# A nanobody against amicyanin, mutant by mutant

Target, amicyanin: MAMGSLMTSLQLPLLLALLWAGNGLASAADHQITITGMKFRSPPAELHFGDVIVWRNDDIFTHTATARDTSFDIDLPAKSEGRMTLSQAGAVDFYCRFHPAVTGKLDVRP

Starting nanobody, numbered sequentially along the chain: DVQLQESGGGLVQAGGSLRLSCAASGSLLDFKQVGWWRQAPGKEREFVARIIDGVDIELADSVKGRFTISIDSAENTLALQMNRLKPEDTAVYYCFAIRNLPYWGQGTQVTVSS

Co-folded model of the target and the binder:
């Protein structure tokens, strides 16, 4: 392990740092939105680009989460779950296509 | 990733017809919605037409009775037949397809001269 091995010794700390930094950066927030009692239960207000919505349907009815601007359309069979990465900033209104009075809003910060 | 490519745009006189096509690299019948939006200069995007689950058709009120939307499954293309065109139909027309999140084409220009 002569002087030409400096890269291998420093690479081990760098690999640990990359794994450590990657683990810290991989802590993007998951936000659960649950449908119960024919109502979307929104998470706390602060959503950010790159965060994940975990849609959860705890009702016995099939629902959807359908954006009015066509930015998403998620099927949610009864007692199911779906994941969606937030890929655009801004506000979007959504509803259930089977129950149009069941509505909600996402407000995504950059 | 799914690629969408529109064609069939151009210049047409009022009262005329155009047929837009949208070719897709993945099967159009596998999408929850496929359809068209349009954007005129200086205006917000406007819904035109869509097919839901391959069978349910929705048209904007402004195009009902004039536009027809269909899928050609053999060619794997989405078509928009536009009849009795008006200057107000002048816009860039965008094809979209969505499973959970949308794919968009680059758009095709339709210009209707008075």
């Amino acid at each position: 392990m002569a002087m030409g091995s400096l890269m291998t010794s420093l690479q081990l700390p760098l690999l640990l740092a990359l794994l450590w930094a990657g683990n810290g950066l991989a802590s993007a927030a998951d936000h659960q939105i649950t449908i119960t009692g024919m109502k979307f239960r929104s998470p706390p207000a602060e959503l950010h680009f790159g965060d994940v919505i975990v849609w959860r349907n705890d009702d016995i009815f099939t629902h959807t989460a359908t954006a009015r601007d066509t930015s998403f359309d998620i099927d949610l069979p009864a007692k199911s779950e779906g994941r969606m990465t937030l890929s655009q900033a801004g506000a979007v209104d959504f509803y259930c296509r089977f129950h149009p009075a069941v509505t909600g809003k996402l407000d995504v910060r950059p | 990733d799914v690629q969408l490519q529109e064609s069939g745009g151009g210049l047409v006189q009022a009262g005329g017809s155009l047929r837009l096509s949208c070719a897709a690299s993945g099967s159009l019948l596998d999408f929850k919605q496929v359809g068209w939006w349009r954007q005129a200069p200086g205006k917000e995007r406007e819904f035109v037409a869509r097919i839901i689950d391959g069978v349910d058709i929705e048209l904007a009120d402004s195009v009902k009775g004039r536009f027809t939307i269909s899928i050609d499954s053999a060619e794997n293309t989405l078509a928009l037949q536009m009849n009795r065109l008006k200057p107000e139909d002048t816009a860039v027309y965008y094809c979209f397809a969505i499973r959970n999140l949308p794919y968009w084409g680059q758009g095709t220009q339709v210009t209707v001269s008075s």

The structures and binding effects described here, however reasonable they look, are computed predictions and not measurements.

## 1. P102Y

Replacing Pro102 in the binder's CDR3 with tyrosine gives a mutant that ranks lower than the starting sequence. Neither settles into a reliable position on the target, so contacts cannot explain the difference. The starting design remains the parent sequence, the one on which edits are made and against which they are judged.

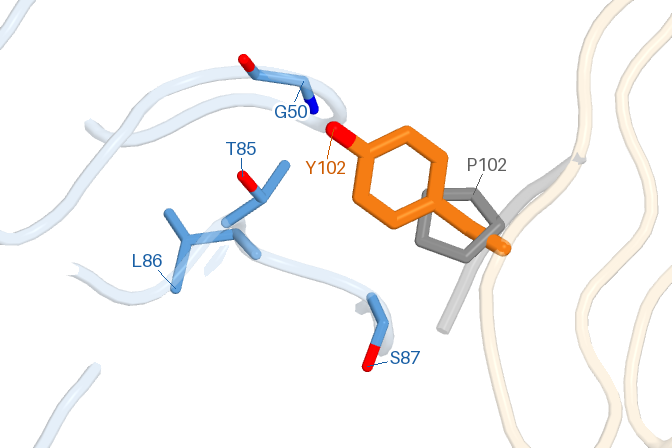
P102Y with the old binder laid onto the new pose, showing the old side chain in gray, the new one in orange, and target residues Gly50, Thr85, Leu86 and Ser87 in blue. Only one of the repeated predictions is pictured each time, with dashes for its possible hydrogen bonds; the description keeps to bonds found in a majority of the models.

## 2. L101I

The neighboring CDR3 edit L101I is predicted to weaken binding. Isoleucine is as hydrophobic as leucine but branches closer to the backbone. With the placement uncertain both before and after, the loss cannot be traced to any contact, and Leu101 stays.

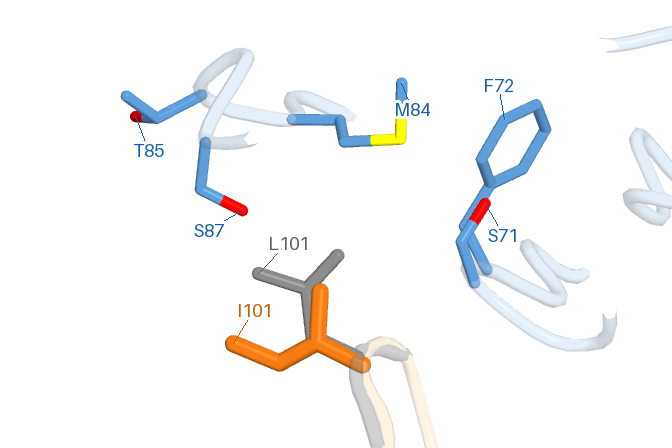
L101I beside target residues Ser71, Phe72, Met84, Thr85 and Ser87.

## 3. R99H

With R99H, also in CDR3, the modelled interaction gets stronger. The binder now adopts a credible pose, although His99 itself only grazes the target's Asp73. So faint a contact hardly explains the gain; a shorter, largely neutral side chain may instead help the loop take up a suitable shape. This mutant becomes the parent sequence.

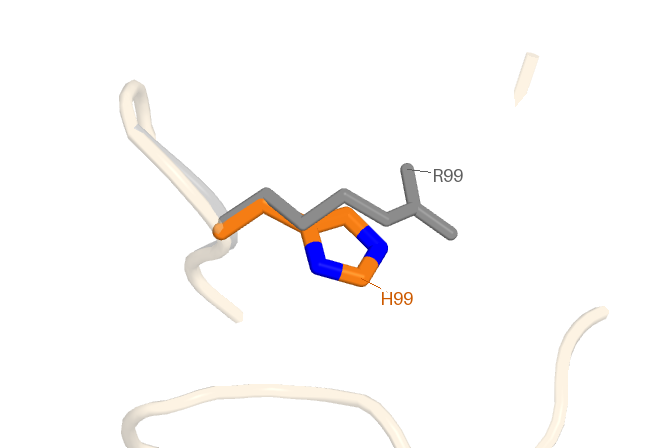
R99H, with no target residue near enough to be drawn.

## 4. I98L

The CDR3 edit I98L is expected to reduce affinity. In the parent sequence, the binder's Ile98 rests against Phe72 and Asp73 on a strand of the target, whereas the leucine mutant has no well-defined pose. Since the two side chains are isomers, shape probably matters here more than hydrophobicity alone. Ile98 is retained.

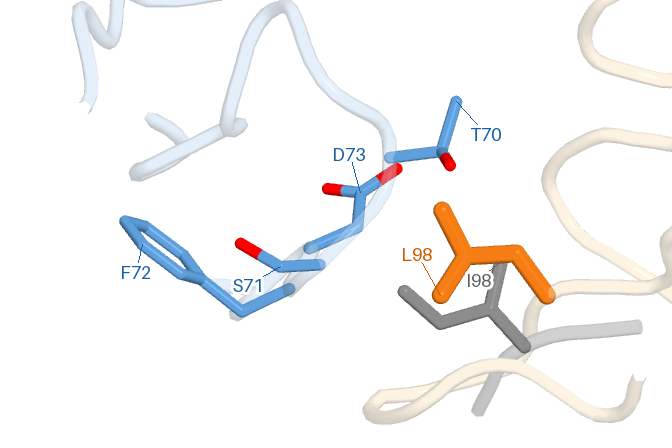
I98L next to target residues Thr70, Ser71, Phe72 and Asp73.

## 5. R50E

A mutant carrying R50E in CDR2 is predicted to bind far more weakly. The binder's Arg50 makes only light contact with Arg68 and Thr70 in a target loop, yet with glutamate the complex can no longer be placed reliably. The edit shortens the side chain, removes its hydrogen-bond donors and reverses its charge near a loop that contains the acidic Asp69. Any of these could contribute, and the edit is dropped.

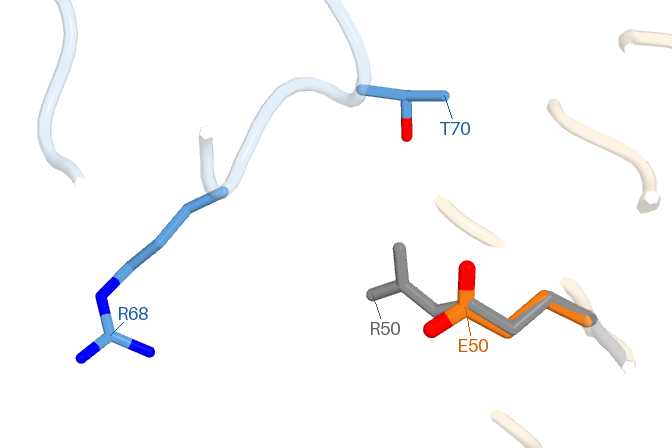
R50E laid onto the earlier design's pose, with target residues Arg68 and Thr70.

## 6. I98P

The I98P mutant ranks far lower than the parent sequence. The pose again becomes uncertain once Ile98 no longer lies against the target's Phe72 and Asp73. Proline offers less reach, lacks a backbone NH and restricts the loop's geometry. Together with the leucine result, this suggests that the position favors isoleucine's particular shape, which is kept.

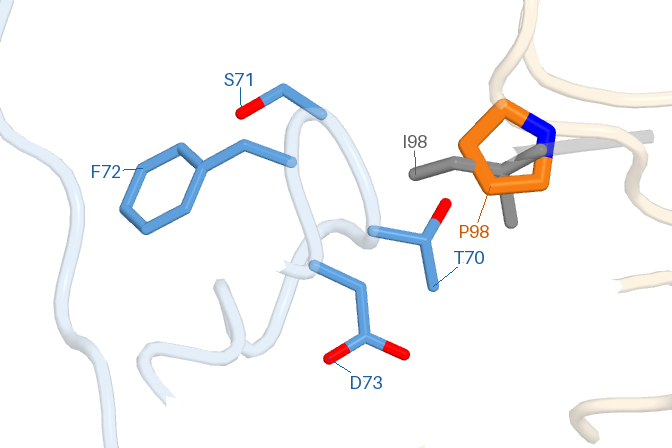
P102's fellow CDR3 position 98, edited as I98P, with target residues Thr70, Ser71, Phe72 and Asp73.

## 7. P102N

P102N is predicted to weaken binding greatly. In the current parent sequence, the ring of Pro102 sits against the target's Ser71, while the asparagine mutant finds no dependable pose. Asparagine could in principle hydrogen-bond to a serine, but that possibility does not appear to make up for a compact ring that also stiffens CDR3. Proline stays.

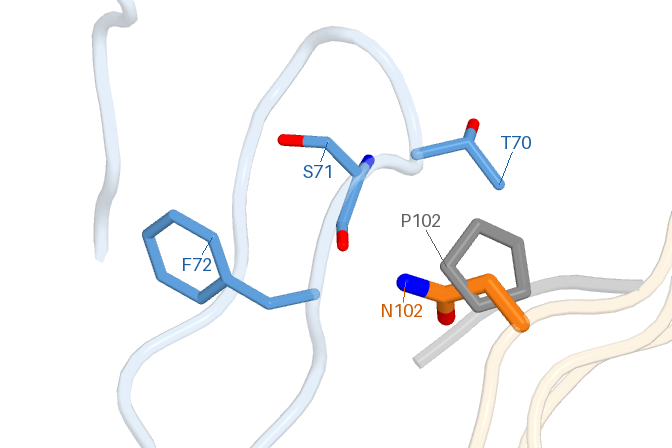
P102N laid onto the earlier design's pose, near target residues Thr70, Ser71 and Phe72.

## 8. R50L and N100G

When R50L in CDR2 is combined with N100G in CDR3, the modelled interaction gets much weaker. In the parent sequence, Arg50 brushes the target's Arg68 and Thr70, while Asn100 lies against the target's Ile74 and forms a backbone-to-backbone hydrogen bond with Asp73. The double mutant has no reliable pose. Glycine can still make backbone bonds but has no side chain to pack, and leucine removes a charge. This mutant alone cannot apportion the loss, and neither edit is kept.

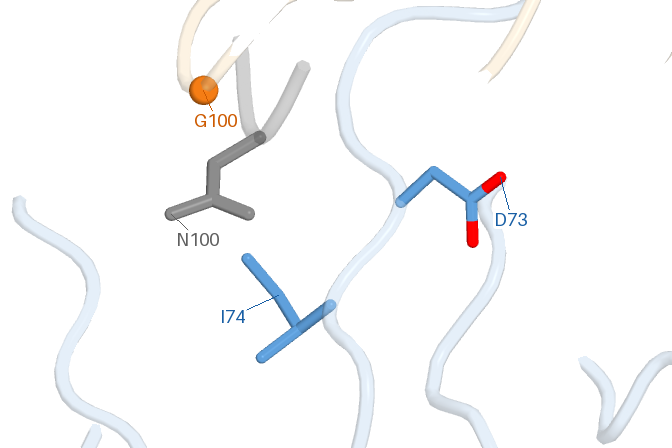
N100G laid onto the earlier design's pose, with target residues Asp73 and Ile74.

## 9. R50L

On its own, R50L is expected to reduce affinity sharply. The light contacts with the target's Arg68 and Thr70 give way to an uncertain pose. This edit could therefore account for the previous result, leaving the effect of N100G unknown. Because neutral leucine fares badly as well as glutamate, charge repulsion cannot be the whole explanation; arginine's length and polar tip probably matter. Arg50 remains.

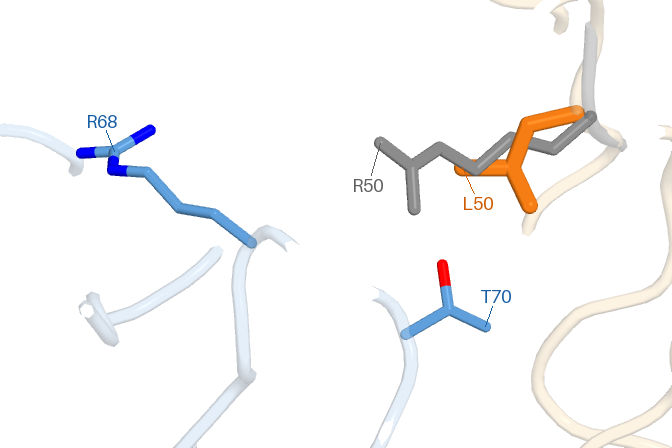
R50L laid onto the earlier design's pose, beside target residues Arg68 and Thr70.

## 10. P102G

With P102G, the binder ranks far lower. The ring that met the target's Ser71 is gone, and no trustworthy pose remains. Glycine is the most flexible residue and proline the most constrained. Tyrosine, asparagine and glycine all rank below proline here, which suggests that its hold on the CDR3 backbone is useful. The parent sequence is unchanged.

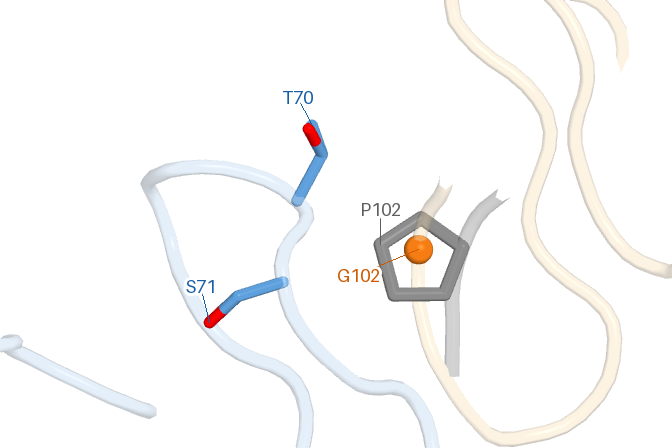
P102G near target residues Thr70 and Ser71.

## 11. L101F

The L101F mutant is predicted to bind far more tightly. The binder's Leu101 only skims the target's Ser71, Phe72 and Met84, but Phe101 packs against Phe72 and Met84. The binder's Pro102 also gains contact with the target's Thr70.

An aromatic ring suits both a neighboring phenylalanine and the polarizable sulfur of methionine. It probably covers a hydrophobic patch that leucine barely reaches, which may also be why isoleucine, no larger than leucine, brings no benefit. Phe101 joins His99 in the parent sequence.

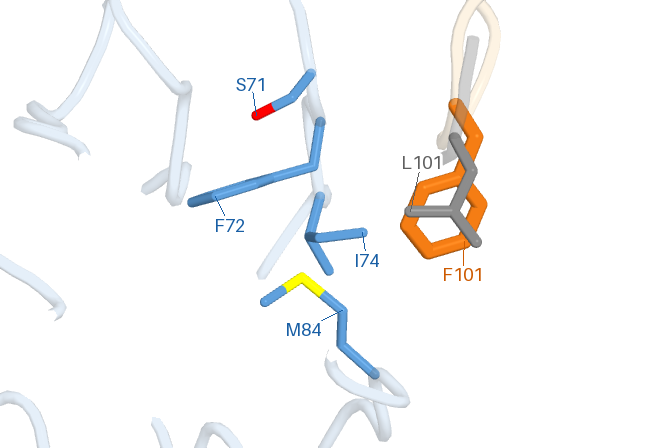
L101F among target residues Ser71, Phe72, Ile74 and Met84.

## 12. R50L

Made in the updated parent sequence, R50L is again predicted to weaken binding severely. Arg50 now lightly touches the target's Tyr95 as well as Arg68 and Thr70, and leucine once more leaves the pose unresolved. Better packing in CDR3 does not compensate, so a residue with faint contacts can still be hard to replace. Arginine is retained.

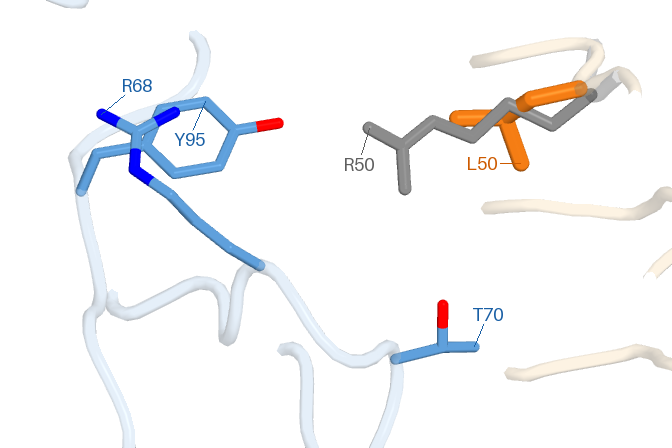
R50L laid onto the earlier design's pose, with target residues Arg68, Thr70 and Tyr95.

## 13. D53Y and F96Y

Pairing D53Y in CDR2 with F96Y in CDR3 leaves the predicted affinity about the same. The binder's Asp53 forms a salt bridge with the target's Arg97; Tyr53 gives this up and hydrogen-bonds to the target's Asp75 instead. Meanwhile, the binder's Ile52 comes to rest against Arg97, and Tyr96 packs on the target's Thr70 just as Phe96 does.

The new contacts may offset the lost salt bridge, though the effects of the two edits cannot be separated. Neither is carried forward.

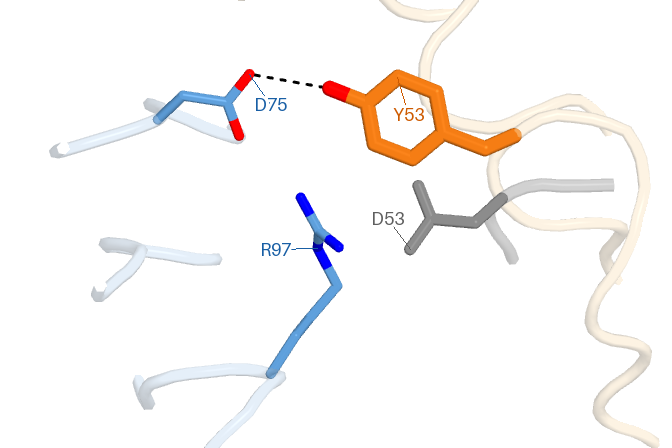
D53Y with target residues Asp75 and Arg97.

## 14. I52R and D53Q

Together, the CDR2 edits I52R and D53Q are expected to enhance affinity. Where Ile52 makes only marginal contact with the target's Arg97, Arg52 packs against it and hydrogen-bonds to the target's Tyr95. Gln53 loses the salt bridge to Arg97 and has no consistent partner. Elsewhere, the binder's Arg50 gains a hydrogen bond to the backbone of the target's Arg68, and the binder's Lys32 in CDR1 settles against Arg97 despite their like charges.

Arginine's flat guanidinium group can both donate hydrogen bonds and lie against another arginine, so the new contacts plausibly outweigh the less favorable charges. Neither edit is tested alone, and the credit belongs to the pair. Both enter the parent sequence.

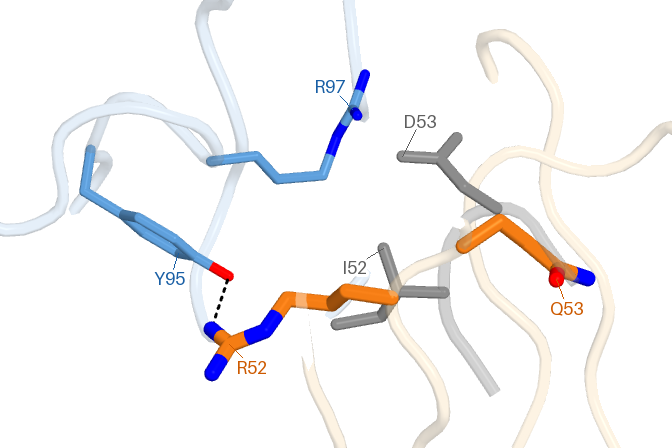
I52R and D53Q beside target residues Tyr95 and Arg97.

## 15. R52K and F96H

With R52K and F96H, the modelled interaction becomes far weaker. In the parent sequence, Arg52 engages the target's Tyr95 and Arg97, and Phe96 lies against the target's Thr70; the mutant cannot be positioned with confidence. Lysine preserves the charge but lacks arginine's planar, multiple-donor tip, while histidine is smaller and more polar than phenylalanine. Either edit, or both, may be responsible, and both are discarded.

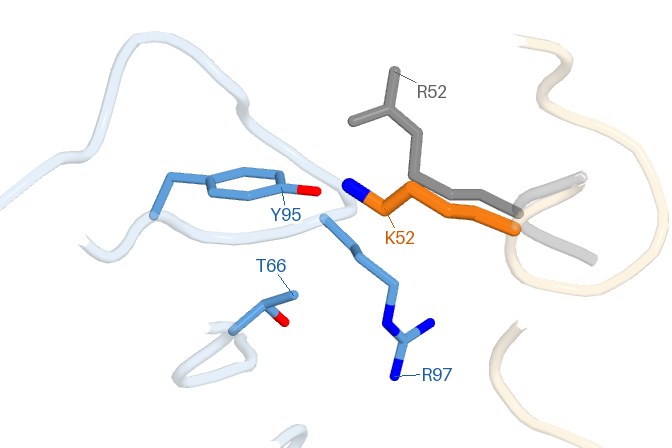
R52K laid onto the earlier design's pose, with target residues Thr66, Tyr95 and Arg97.

## 16. N100I

The N100I mutant is predicted to bind much more weakly. Ile100 preserves the backbone-to-backbone hydrogen bond with the target's Asp73 but loses Asn100's packing against Ile74. The binder's Lys32 also loses its hydrogen bond to the Asp73 backbone and no longer sits close to the like-charged Arg97.

A hydrophobic neighbor on the target thus does not guarantee that a hydrophobic replacement will fit. Isoleucine's branching near the backbone may shift the loop enough to disturb CDR1 as well. Asn100 stays.

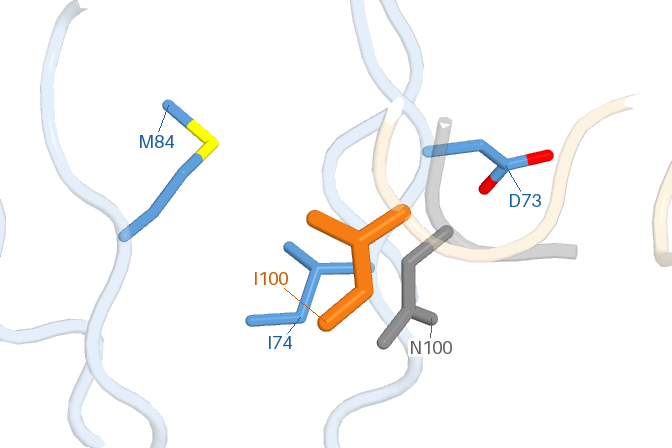
N100I near target residues Asp73, Ile74 and Met84.

## What the predictions favor against amicyanin

The best design is mutant 14, which carries I52R, D53Q, R99H and L101F. It ranks far higher than the starting nanobody, and its interface is modelled with moderate confidence.

Final sequence: DVQLQESGGGLVQAGGSLRLSCAASGSLLDFKQVGWWRQAPGKEREFVARIRQGVDIELADSVKGRFTISIDSAENTLALQMNRLKPEDTAVYYCFAIHNFPYWGQGTQVTVSS

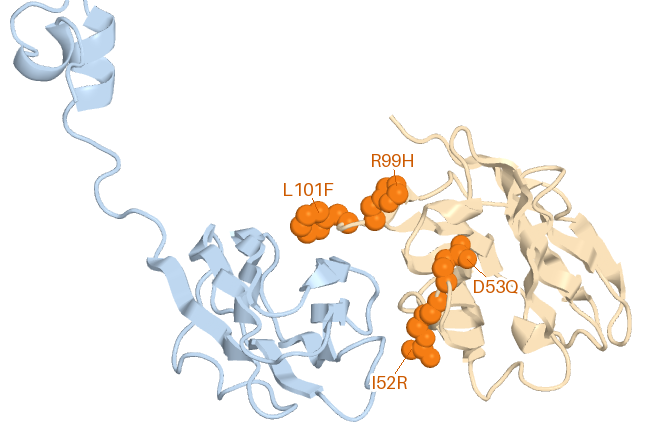
The whole final complex, with the target in pale blue, the binder in pale orange and the side chains that differ from the start as orange spheres.

The predictions favor a closely fitted CDR3 along the target's Thr70 to Ile74. The binder's Phe101 supplies an aromatic ring for Phe72 and Met84, and Ile98 lies against Thr70, Phe72 and Asp73. Asn100 pairs with the Asp73 backbone while packing on Ile74, and Pro102 rests on Thr70 and Ser71. Phe96 also meets Thr70. Histidine is preferred to arginine at position 99, perhaps for an indirect reason.

Around this core, the modelled interface relies largely on hydrogen-bond donors. The binder's Arg50 bonds to the target's Thr70 and the Arg68 backbone, and Arg52 bonds to Tyr95 while lying against Arg97. In CDR1, Lys32 forms a salt bridge with Asp75, and both it and Gln33 hydrogen-bond to Asp73. Framework residues Trp37 and Arg45 engage the target's Asp69–Thr70 loop, and Val55 in CDR2 packs on Phe98. These CDR1, framework and Val55 positions are never varied, so their preferences are untested. The salt bridge from binder position 53 to Arg97 appears dispensable when other contacts take its place.

The predictions disfavor glutamate or leucine at binder position 50, leucine or proline at 98, isoleucine at 100 or 101, tyrosine, asparagine or glycine at 102, and the combination of Lys52 with His96. They favor an aromatic ring at the hydrophobic patch, long arginine side chains at the polar loop and Tyr95, and CDR3 residues that preserve the loop's fit.